User: The target is 50S ribosomal protein L17 from a Hydrogenedentes bacterium.

Target sequence: MKHRIKHRKLNRLVRERKALMKGLAIRLIEKGRVRTTVARAKELRKFVEPLVTRAKVDTVANRRLVASRLPHKPSVRKLFEDYGAKRFSDRPGGYLRVIKISGFRTGDAARMAEVRWSDRRPGASSRG

Starting antibody Fv, numbered sequentially along each chain: VH: QVQLQQSGTELKKPGASVKISCKATGYTYTNFWIEWIKQRPGHGLEWIGEIFFRWGTTNYNENFKGKATFTANTSSNTVYMQLSSLTSEDSAVYYCARYYGRRGFAYWGQGTLVTVSA VL: DIVMTQSQKFMSTSVGDRVSVTCKASQNDEYYVAWYQEKPGQSPKTLIYSDTSRASGVPDRFTGSASGTDFTLTITNVQSEDLAEYFCQQDDGSTYTFGGGTKLEIK

Structure prediction before any mutation:
């Protein structure tokens, strides 16, 4: 009984983390930046950067591969056409910055960061 | 070496349409954006919009929606811009340019003069 | 939409001088500024991209700088071949707006 309840709760938490990561990725791709905890920001970078590298080779197979990890058609199209083929076409890596921001909470999960694209001027509207 | 070759000068009457070509040479891949730019004397440069060569995805400046239409022929490495319902305000030099990473509009065509007069 | 303003439409200078072409953006945002040179009878040529980076083959007497929403193209040791119109442009990777241009005349 208790073991089954713990296992079900653990599976729900894993699904919720995956959904959170996909949601953060969609916001980053569509809006150009997203704010979250430092830990989640680092995880988001690890999730998204390989997708950008894949998106530089625009084939049906690669679009299907990226879509399996990020099932959101507008974001996949934007990754291939706006980032892979355009903004990062001449860069081998380092697509995202994680910038720690003020506004601390207690504990490690409370420390906040902004994830943004590294090809953009960092000081404009993000200063502040 | 990337080169963009545009079609020649066009003389048109008001109400007509015109189709300008931009042929890309010096590469074999179609994973790039072509930008279109309008230049009128005394009015500087104005971005019209862009087309993604491989898939034909287009984005238009709001000021040119309904005026400009982009198409691509990947087998001939050529993109086209059609301007409809021409007026004297459409008299300009039109450029195509290739967007290239952080370098922006790195490669420019030679320009196409369009003159609209009665 | 970001408006790029080049308030000086005409500037006059002499060979060997230093001249600064200025450009002001309507808002502070996540764009880079590029500078283009258009000589009479020629298509535009990229001089500066990403605020300060010199394009290939551009002499080092051309420099770009940025401070807030103020952007400057500086030409040192001006040469007679620098007779051209100079345009700034905001480039956020999605939309592009140009300044009105500055014509540089050489006395």
């Amino acid at each position: 009984m208790k073991h089954r309840i713990k296992h079900r709760k653990l599976n729900r938490l894993v699904r919720e983390r995956k959904a959170l990561m996909k949601g953060l990725a969609i916001r980053l791709i569509e809006k150009g930046r997203v704010r979250t905890t430092v830990a989640r920001a680092k995880e988001l970078r690890k999730f998204v950067e390989p997708l950008v590298t894949r998106a530089k080779v625009d084939t049906v197979a690669n679009r299907r591969l990226v879509a399996s990890r990020l099932p959101h058609k507008p974001s996949v199209r934007k990754l291939f056409e706006d980032y892979g083929a355009k903004r990062f076409s001449d860069r081998p890596g380092g697509y995202l910055r994680v910038i720690k921001i003020s506004g601390f909470r207690t504990g490690d999960a409370a420390r906040m960061a902004e994830v943004r694209w590294s090809d953009r001027r960092p000081g404009a509207s993000s200063r502040g | 070496q990337v080169q963009l070759q545009q079609s020649g000068t066009e003389l048109k009457k008001p109400g007509a349409s015109v189709k300008i070509s931009c042929k890309a040479t010096g590469y074999t891949y179609t994973n790039f954006w072509i930008e279109w730019i309008k230049q009128r004397p005394g009015h500087g440069l104005e971005w019209i919009g862009e087309i993604f060569f491989r898939w034909g995805t287009t984005n238009y400046n709001e000021n040119f929606k309904g005026k400009a239409t982009f198409t691509a022929n990947t087998s001939s490495n050529t993109v086209y811009m059609q301007l409809s319902s021409l007026t004297s305000e459409d008299s300009a030099v039109y450029y195509c340019a290739r967007y290239y990473g952080r370098r922006g509009f790195a490669y420019w065509g030679q320009g196409t003069l369009v003159t609209v007069s009665a | 939409d970001i408006v790029m303003t080049q308030s000086q439409k005409f500037m006059s200078t002499s060979v060997g001088d230093r001249v600064s072409v200025t450009c002001k953006a309507s808002q502070n945002d996540e764009y880079y500024v590029a500078w283009y040179q258009e000589k009479p009878g020629q298509s535009p040529k990229t001089l500066i991209y990403s605020d300060t980076s010199r394009a290939s083959g551009v002499p080092d007497r051309f420099t770009g700088s940025a401070s807030g929403t103020d952007f400057t193209l500086t030409i040192t040791n001006v040469q007679s071949e620098d007779l051209a119109e100079y345009f700034c442009q905001q480039d956020d990777g999605s939309t592009y707006t140009f300044g009105g241009g500055t014509k540089l005349e050489i006395k």

Every structure and effect here is computed, and none is confirmed by experiment.

Tell me what heavy Phe52→Tyr does to affinity for the target.

Expert: It is predicted to raise it. In CDR-H2, Phe52 rests against the target's helical Glu81 and Ala85. Tyrosine keeps that packing and adds a hydrogen bond to Asp58 in a target loop, which probably explains the gain. This candidate becomes the reference.

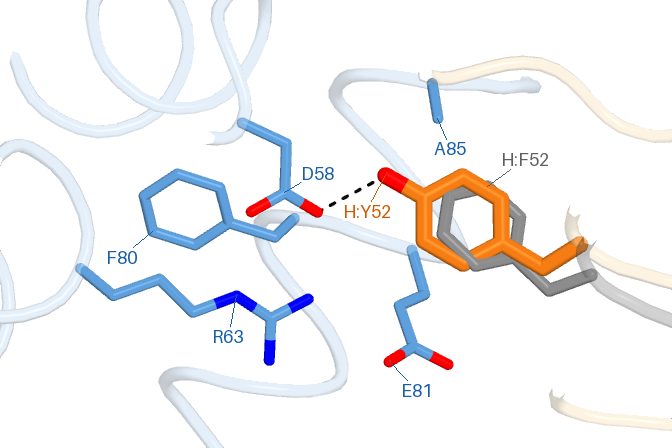
Heavy Phe52→Tyr with target Asp58, Glu81 and Ala85, showing the old side chain in gray, the new in orange and target residues in blue. In every panel, a dashed line is a polar contact in that particular model; the text counts only contacts that most of the models share.

User: Is light Asp29→Thr deleterious to binding?

Expert: No, it is predicted to be advantageous. Asp29 in CDR-L1 has no lasting contact, whereas threonine hydrogen-bonds to target Arg121 through both backbone and side chain. Light Glu30 also gains a backbone bond to Arg121, and light Tyr31 settles against target Arg87 and Asp119, suggesting that the whole loop seats better. The reference now carries both changes.

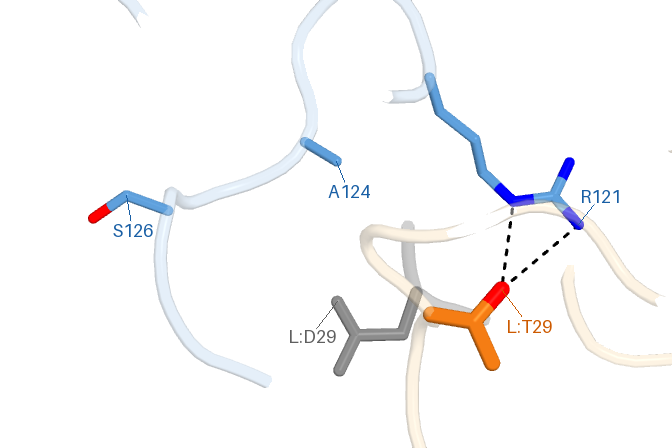
Light Asp29→Thr with target Arg121, Ala124 and Ser126.

User: What happens to affinity when heavy Glu50→Arg is introduced?

Expert: Predicted affinity falls. Glu50 in CDR-H2 forms a salt bridge with target Lys86. Arginine puts a positive charge beside that lysine, likely turning attraction into repulsion. Glu50 stays.

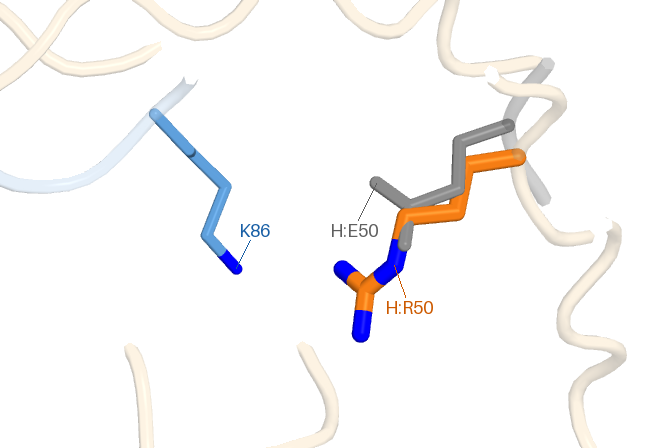
Heavy Glu50→Arg with target Lys86.

User: Does heavy Tyr29→Met reduce affinity?

Expert: No, it leaves predicted affinity about as it is. This CDR-H1 tyrosine only grazes target Val57, and methionine makes no consistent contact, so little seems to be at stake. The reference keeps tyrosine.

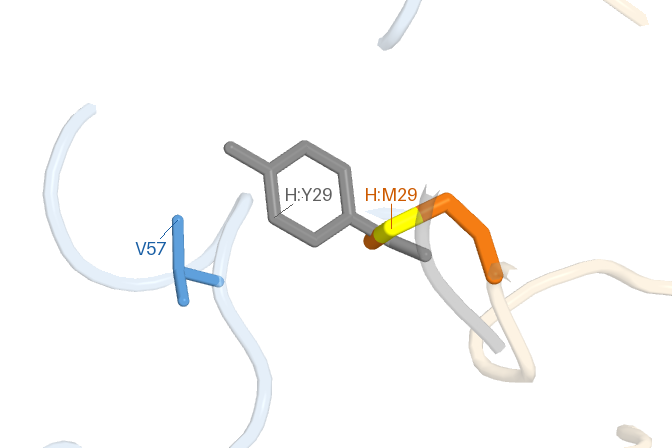
Heavy Tyr29→Met with target Val57.

User: Suppose light Gly93→Tyr were present. Would this be a poorer binder?

Expert: No, it is modelled as about as good as before. Gly93 in CDR-L3 just brushes target Arg87, while tyrosine packs against Arg87 and Asp119 and hydrogen-bonds to the latter. However, light Tyr31 loses its packing on those same residues, and light Thr29 loses a bond to target Arg121. The new ring appears to trade one set of contacts for another, and it is not kept.

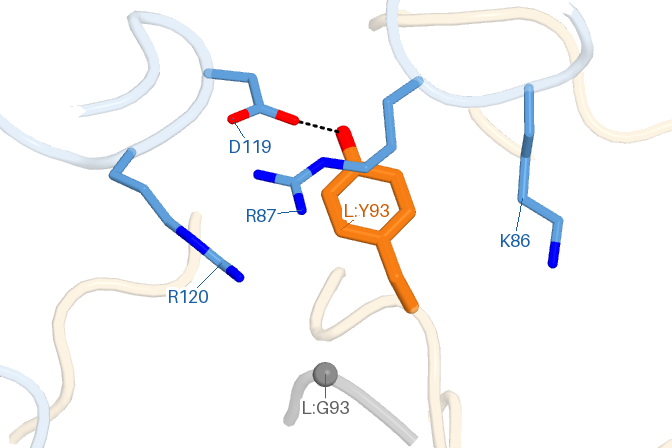
Light Gly93→Tyr with target Arg87 and Asp119, the old binder laid onto the new pose.

User: What happens to binding if we go with heavy Tyr29→Leu?

Expert: Nothing much; predicted binding is roughly unchanged. Like methionine, leucine gives up the faint touch on target Val57 without forming a stable contact. The aromatic ring seems to matter little here, and the reference stands.

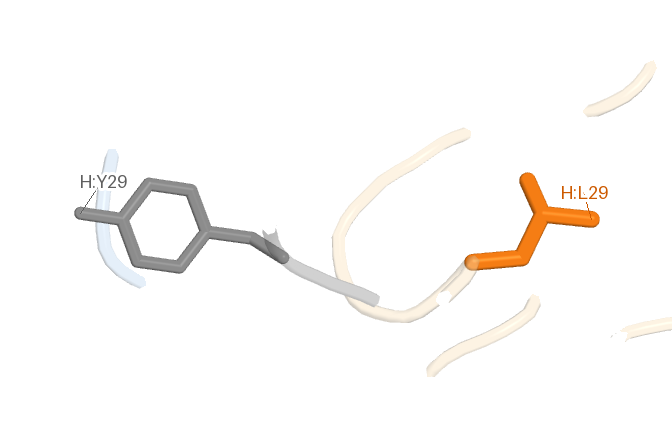
Heavy Tyr29→Leu, the old binder laid onto the new pose, with no target residue near enough to draw.

User: Tell me what light Thr29→Val does to affinity.

Expert: It leaves computed affinity about the same. Valine retains the backbone bond to target Arg121 and replaces the side-chain bond with packing, while light Tyr32 loses its bond to the backbone of target Arg120. Threonine's advantage over aspartate may therefore come from a compact, uncharged, branched side chain more than from its hydroxyl. Threonine stays.

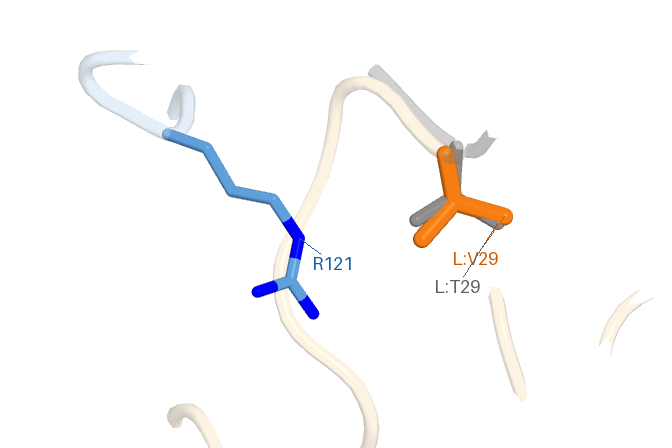
Light Thr29→Val with target Arg121.

User: Is light Asp51→Ala deleterious to binding?

Expert: Yes, the prediction is that it is. Asp51 in CDR-L2 makes a salt bridge with target Arg121, which alanine cannot supply. Hydrogen bonds from the light Thr29 backbone to Arg121 and from light Tyr31 to target Arg120 also disappear. The aspartate plausibly anchors this target loop for its neighbors, and it remains in the reference.

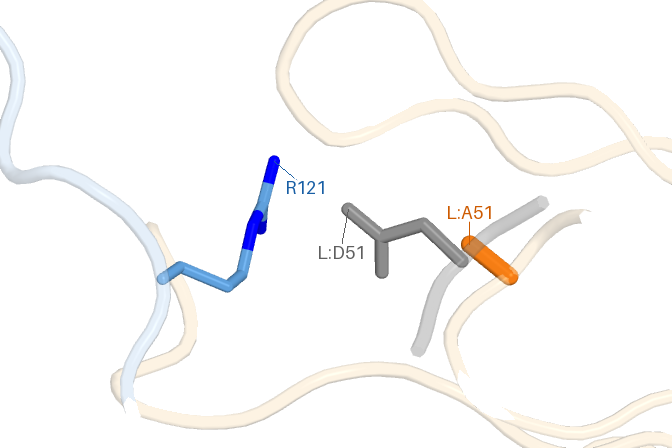
Light Asp51→Ala with target Arg121.

User: What happens to affinity when light Val33→Leu is introduced?

Expert: Predicted affinity holds steady. At this CDR-L1 position, both residues make only glancing contact with target Arg121, so the extra carbon apparently adds nothing useful. Valine stays.

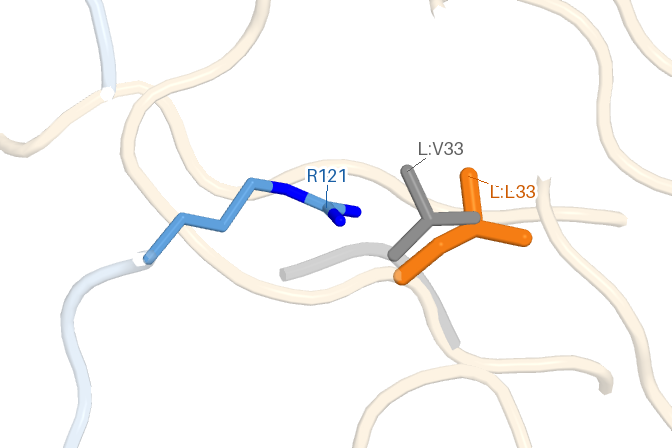
Light Val33→Leu with target Arg121.

User: Does light Tyr31→Asn reduce affinity?

Expert: Yes, it is predicted to. Tyr31 in CDR-L1 packs against target Arg87, Asp119 and Arg120, and hydrogen-bonds to Arg120 and, through its backbone, Arg121. Asparagine preserves those bonds but loses the packing. Nearby salt bridges change partners too: light Glu30 moves from target Arg120 to Arg116, and light Asp91 from target Arg87 to Arg120. The broad ring, well suited to lying against arginines, is probably what is missed. The reference keeps it.

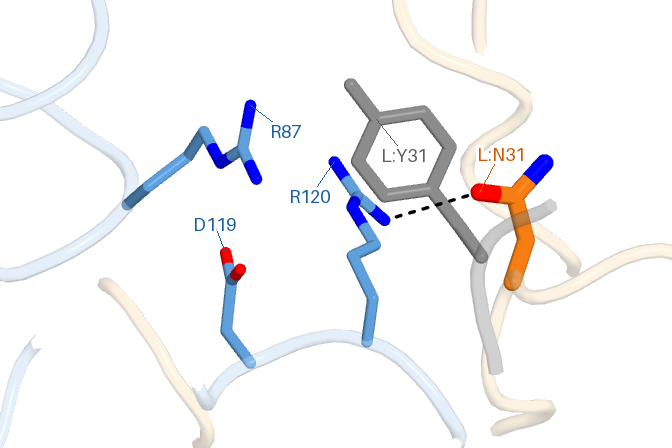
Light Tyr31→Asn with target Arg87, Asp119 and Arg120.

User: Suppose heavy Thr57→Ile were present. Would binding be poorer?

Expert: No, it is expected to be about as good. Thr57 in CDR-H2 hydrogen-bonds to target Glu81, and isoleucine packs against that residue instead. Either contact seems to serve, so threonine stays.

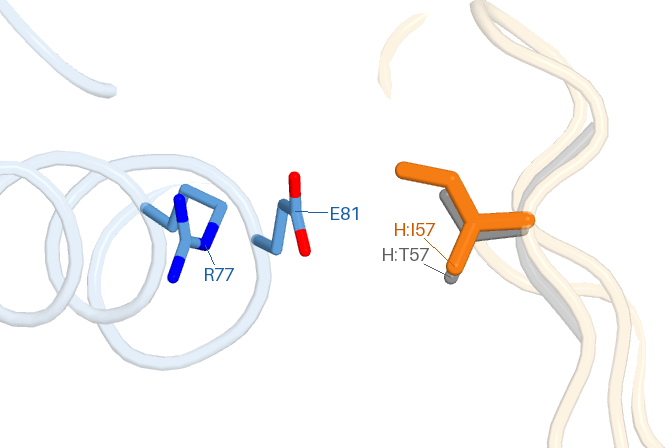
Heavy Thr57→Ile with target Arg77 and Glu81.

User: What happens to binding if we go with light Ser94→Asp?

Expert: It is roughly unchanged in the model. Neither residue at this CDR-L3 position makes a persistent target contact. Even on an arginine-rich target, an added negative charge seems of little use without a partner. The change is not adopted.

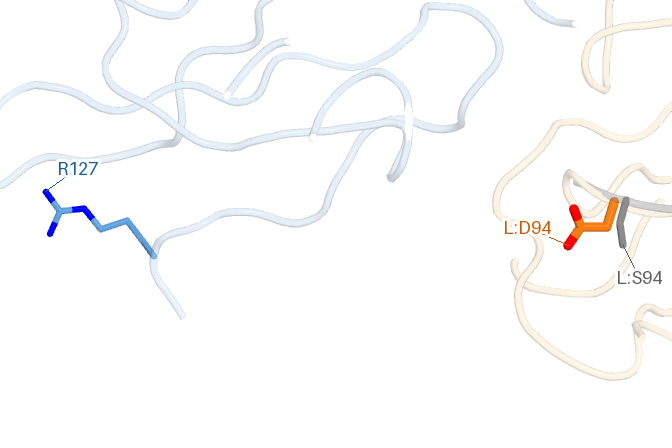
Light Ser94→Asp with target Arg127.

User: Tell me what light Ser94→Asn does to affinity.

Expert: It leaves predicted affinity much the same. Asparagine engages the target no more than serine or aspartate does, suggesting that this position is peripheral. Serine stays.

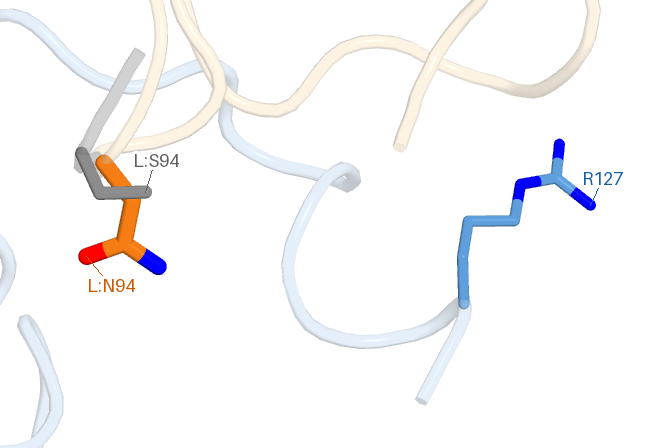
Light Ser94→Asn with target Arg127.

User: Is heavy Tyr99→Asp deleterious to binding?

Expert: Yes, it is computed to be deleterious. Tyr99 in CDR-H3 packs against target Lys86. With aspartate, the antibody adopts a different pose, in which this residue forms salt bridges with target Arg91 and Arg97. The ring may help hold the original arrangement, though the altered pose makes it hard to blame one contact. Tyrosine stays.

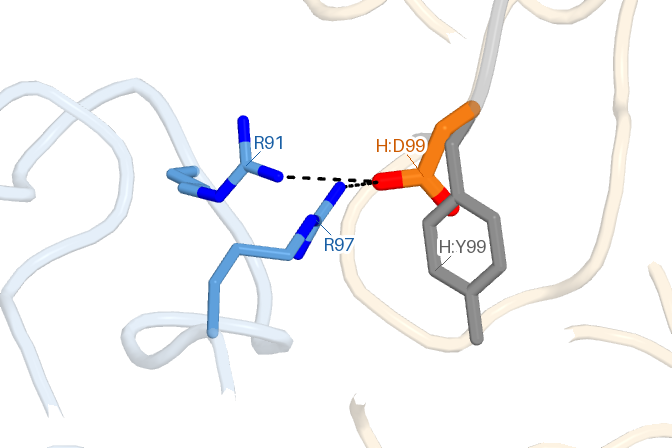
Heavy Tyr99→Asp with target Arg91 and Arg97, the old binder laid onto the new pose.

User: What happens to affinity when light Glu30→Asp is introduced?

Expert: It is predicted to hold steady. The shorter acid preserves this CDR-L1 position's packing and salt bridge with target Arg120, along with its backbone bond to Arg121. It adds a salt bridge to Arg33 on a target strand, but the contacts do not explain why that brings no gain. Glutamate stays.

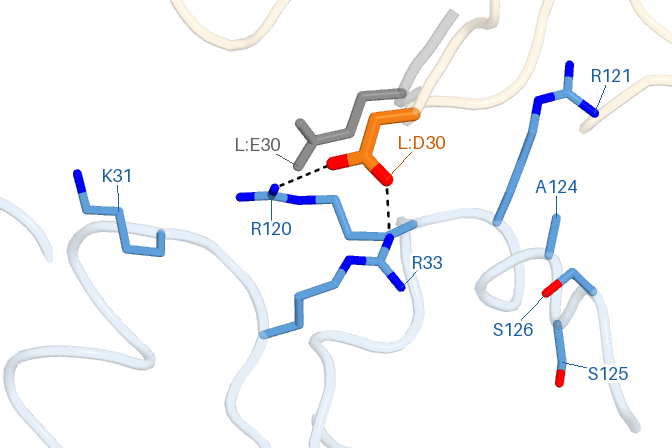
Light Glu30→Asp with target Arg33, Arg120 and Arg121.

User: Which design is best overall, and what does this target want from a binder?

Expert: The best is the reference carrying heavy Phe52→Tyr and light Asp29→Thr. It is predicted to bind far better than the starting antibody, with a confidently modelled interface.

Final sequence: VH: QVQLQQSGTELKKPGASVKISCKATGYTYTNFWIEWIKQRPGHGLEWIGEIYFRWGTTNYNENFKGKATFTANTSSNTVYMQLSSLTSEDSAVYYCARYYGRRGFAYWGQGTLVTVSA VL: DIVMTQSQKFMSTSVGDRVSVTCKASQNTEYYVAWYQEKPGQSPKTLIYSDTSRASGVPDRFTGSASGTDFTLTITNVQSEDLAEYFCQQDDGSTYTFGGGTKLEIK

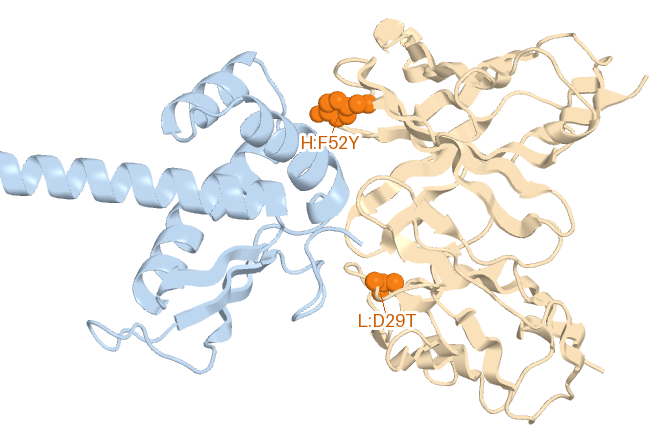
The whole final complex, with the target pale blue, the binder pale orange and side chains that differ from the start as orange spheres.

The predictions favor a binder that holds two regions. The heavy chain covers target Asp58 and the helical Glu81, Ala85 and Lys86. Here they favor tyrosine at heavy 52, combining packing with a hydrogen bond, an acid at heavy 50 to pair with Lys86, and the tyrosine ring at heavy 99. Heavy Trp33, Arg54 and Trp55 also contact this region, though no candidate tests them.

The light chain holds target Arg87 and the loop from Asp119 to Arg121. The predictions favor an acid at light 51 for Arg121, the tyrosine ring at light 31, and threonine or valine at light 29. Either acid serves at light 30.

They argue against placing a positive charge beside target Lys86, removing the acid that pairs with Arg121, or trading the rings at light 31 and heavy 99 for small polar side chains. The substitutions at heavy 29 and 57 and light 33, 93 and 94 make little predicted difference, and extra contacts seem to offer little when they displace existing ones.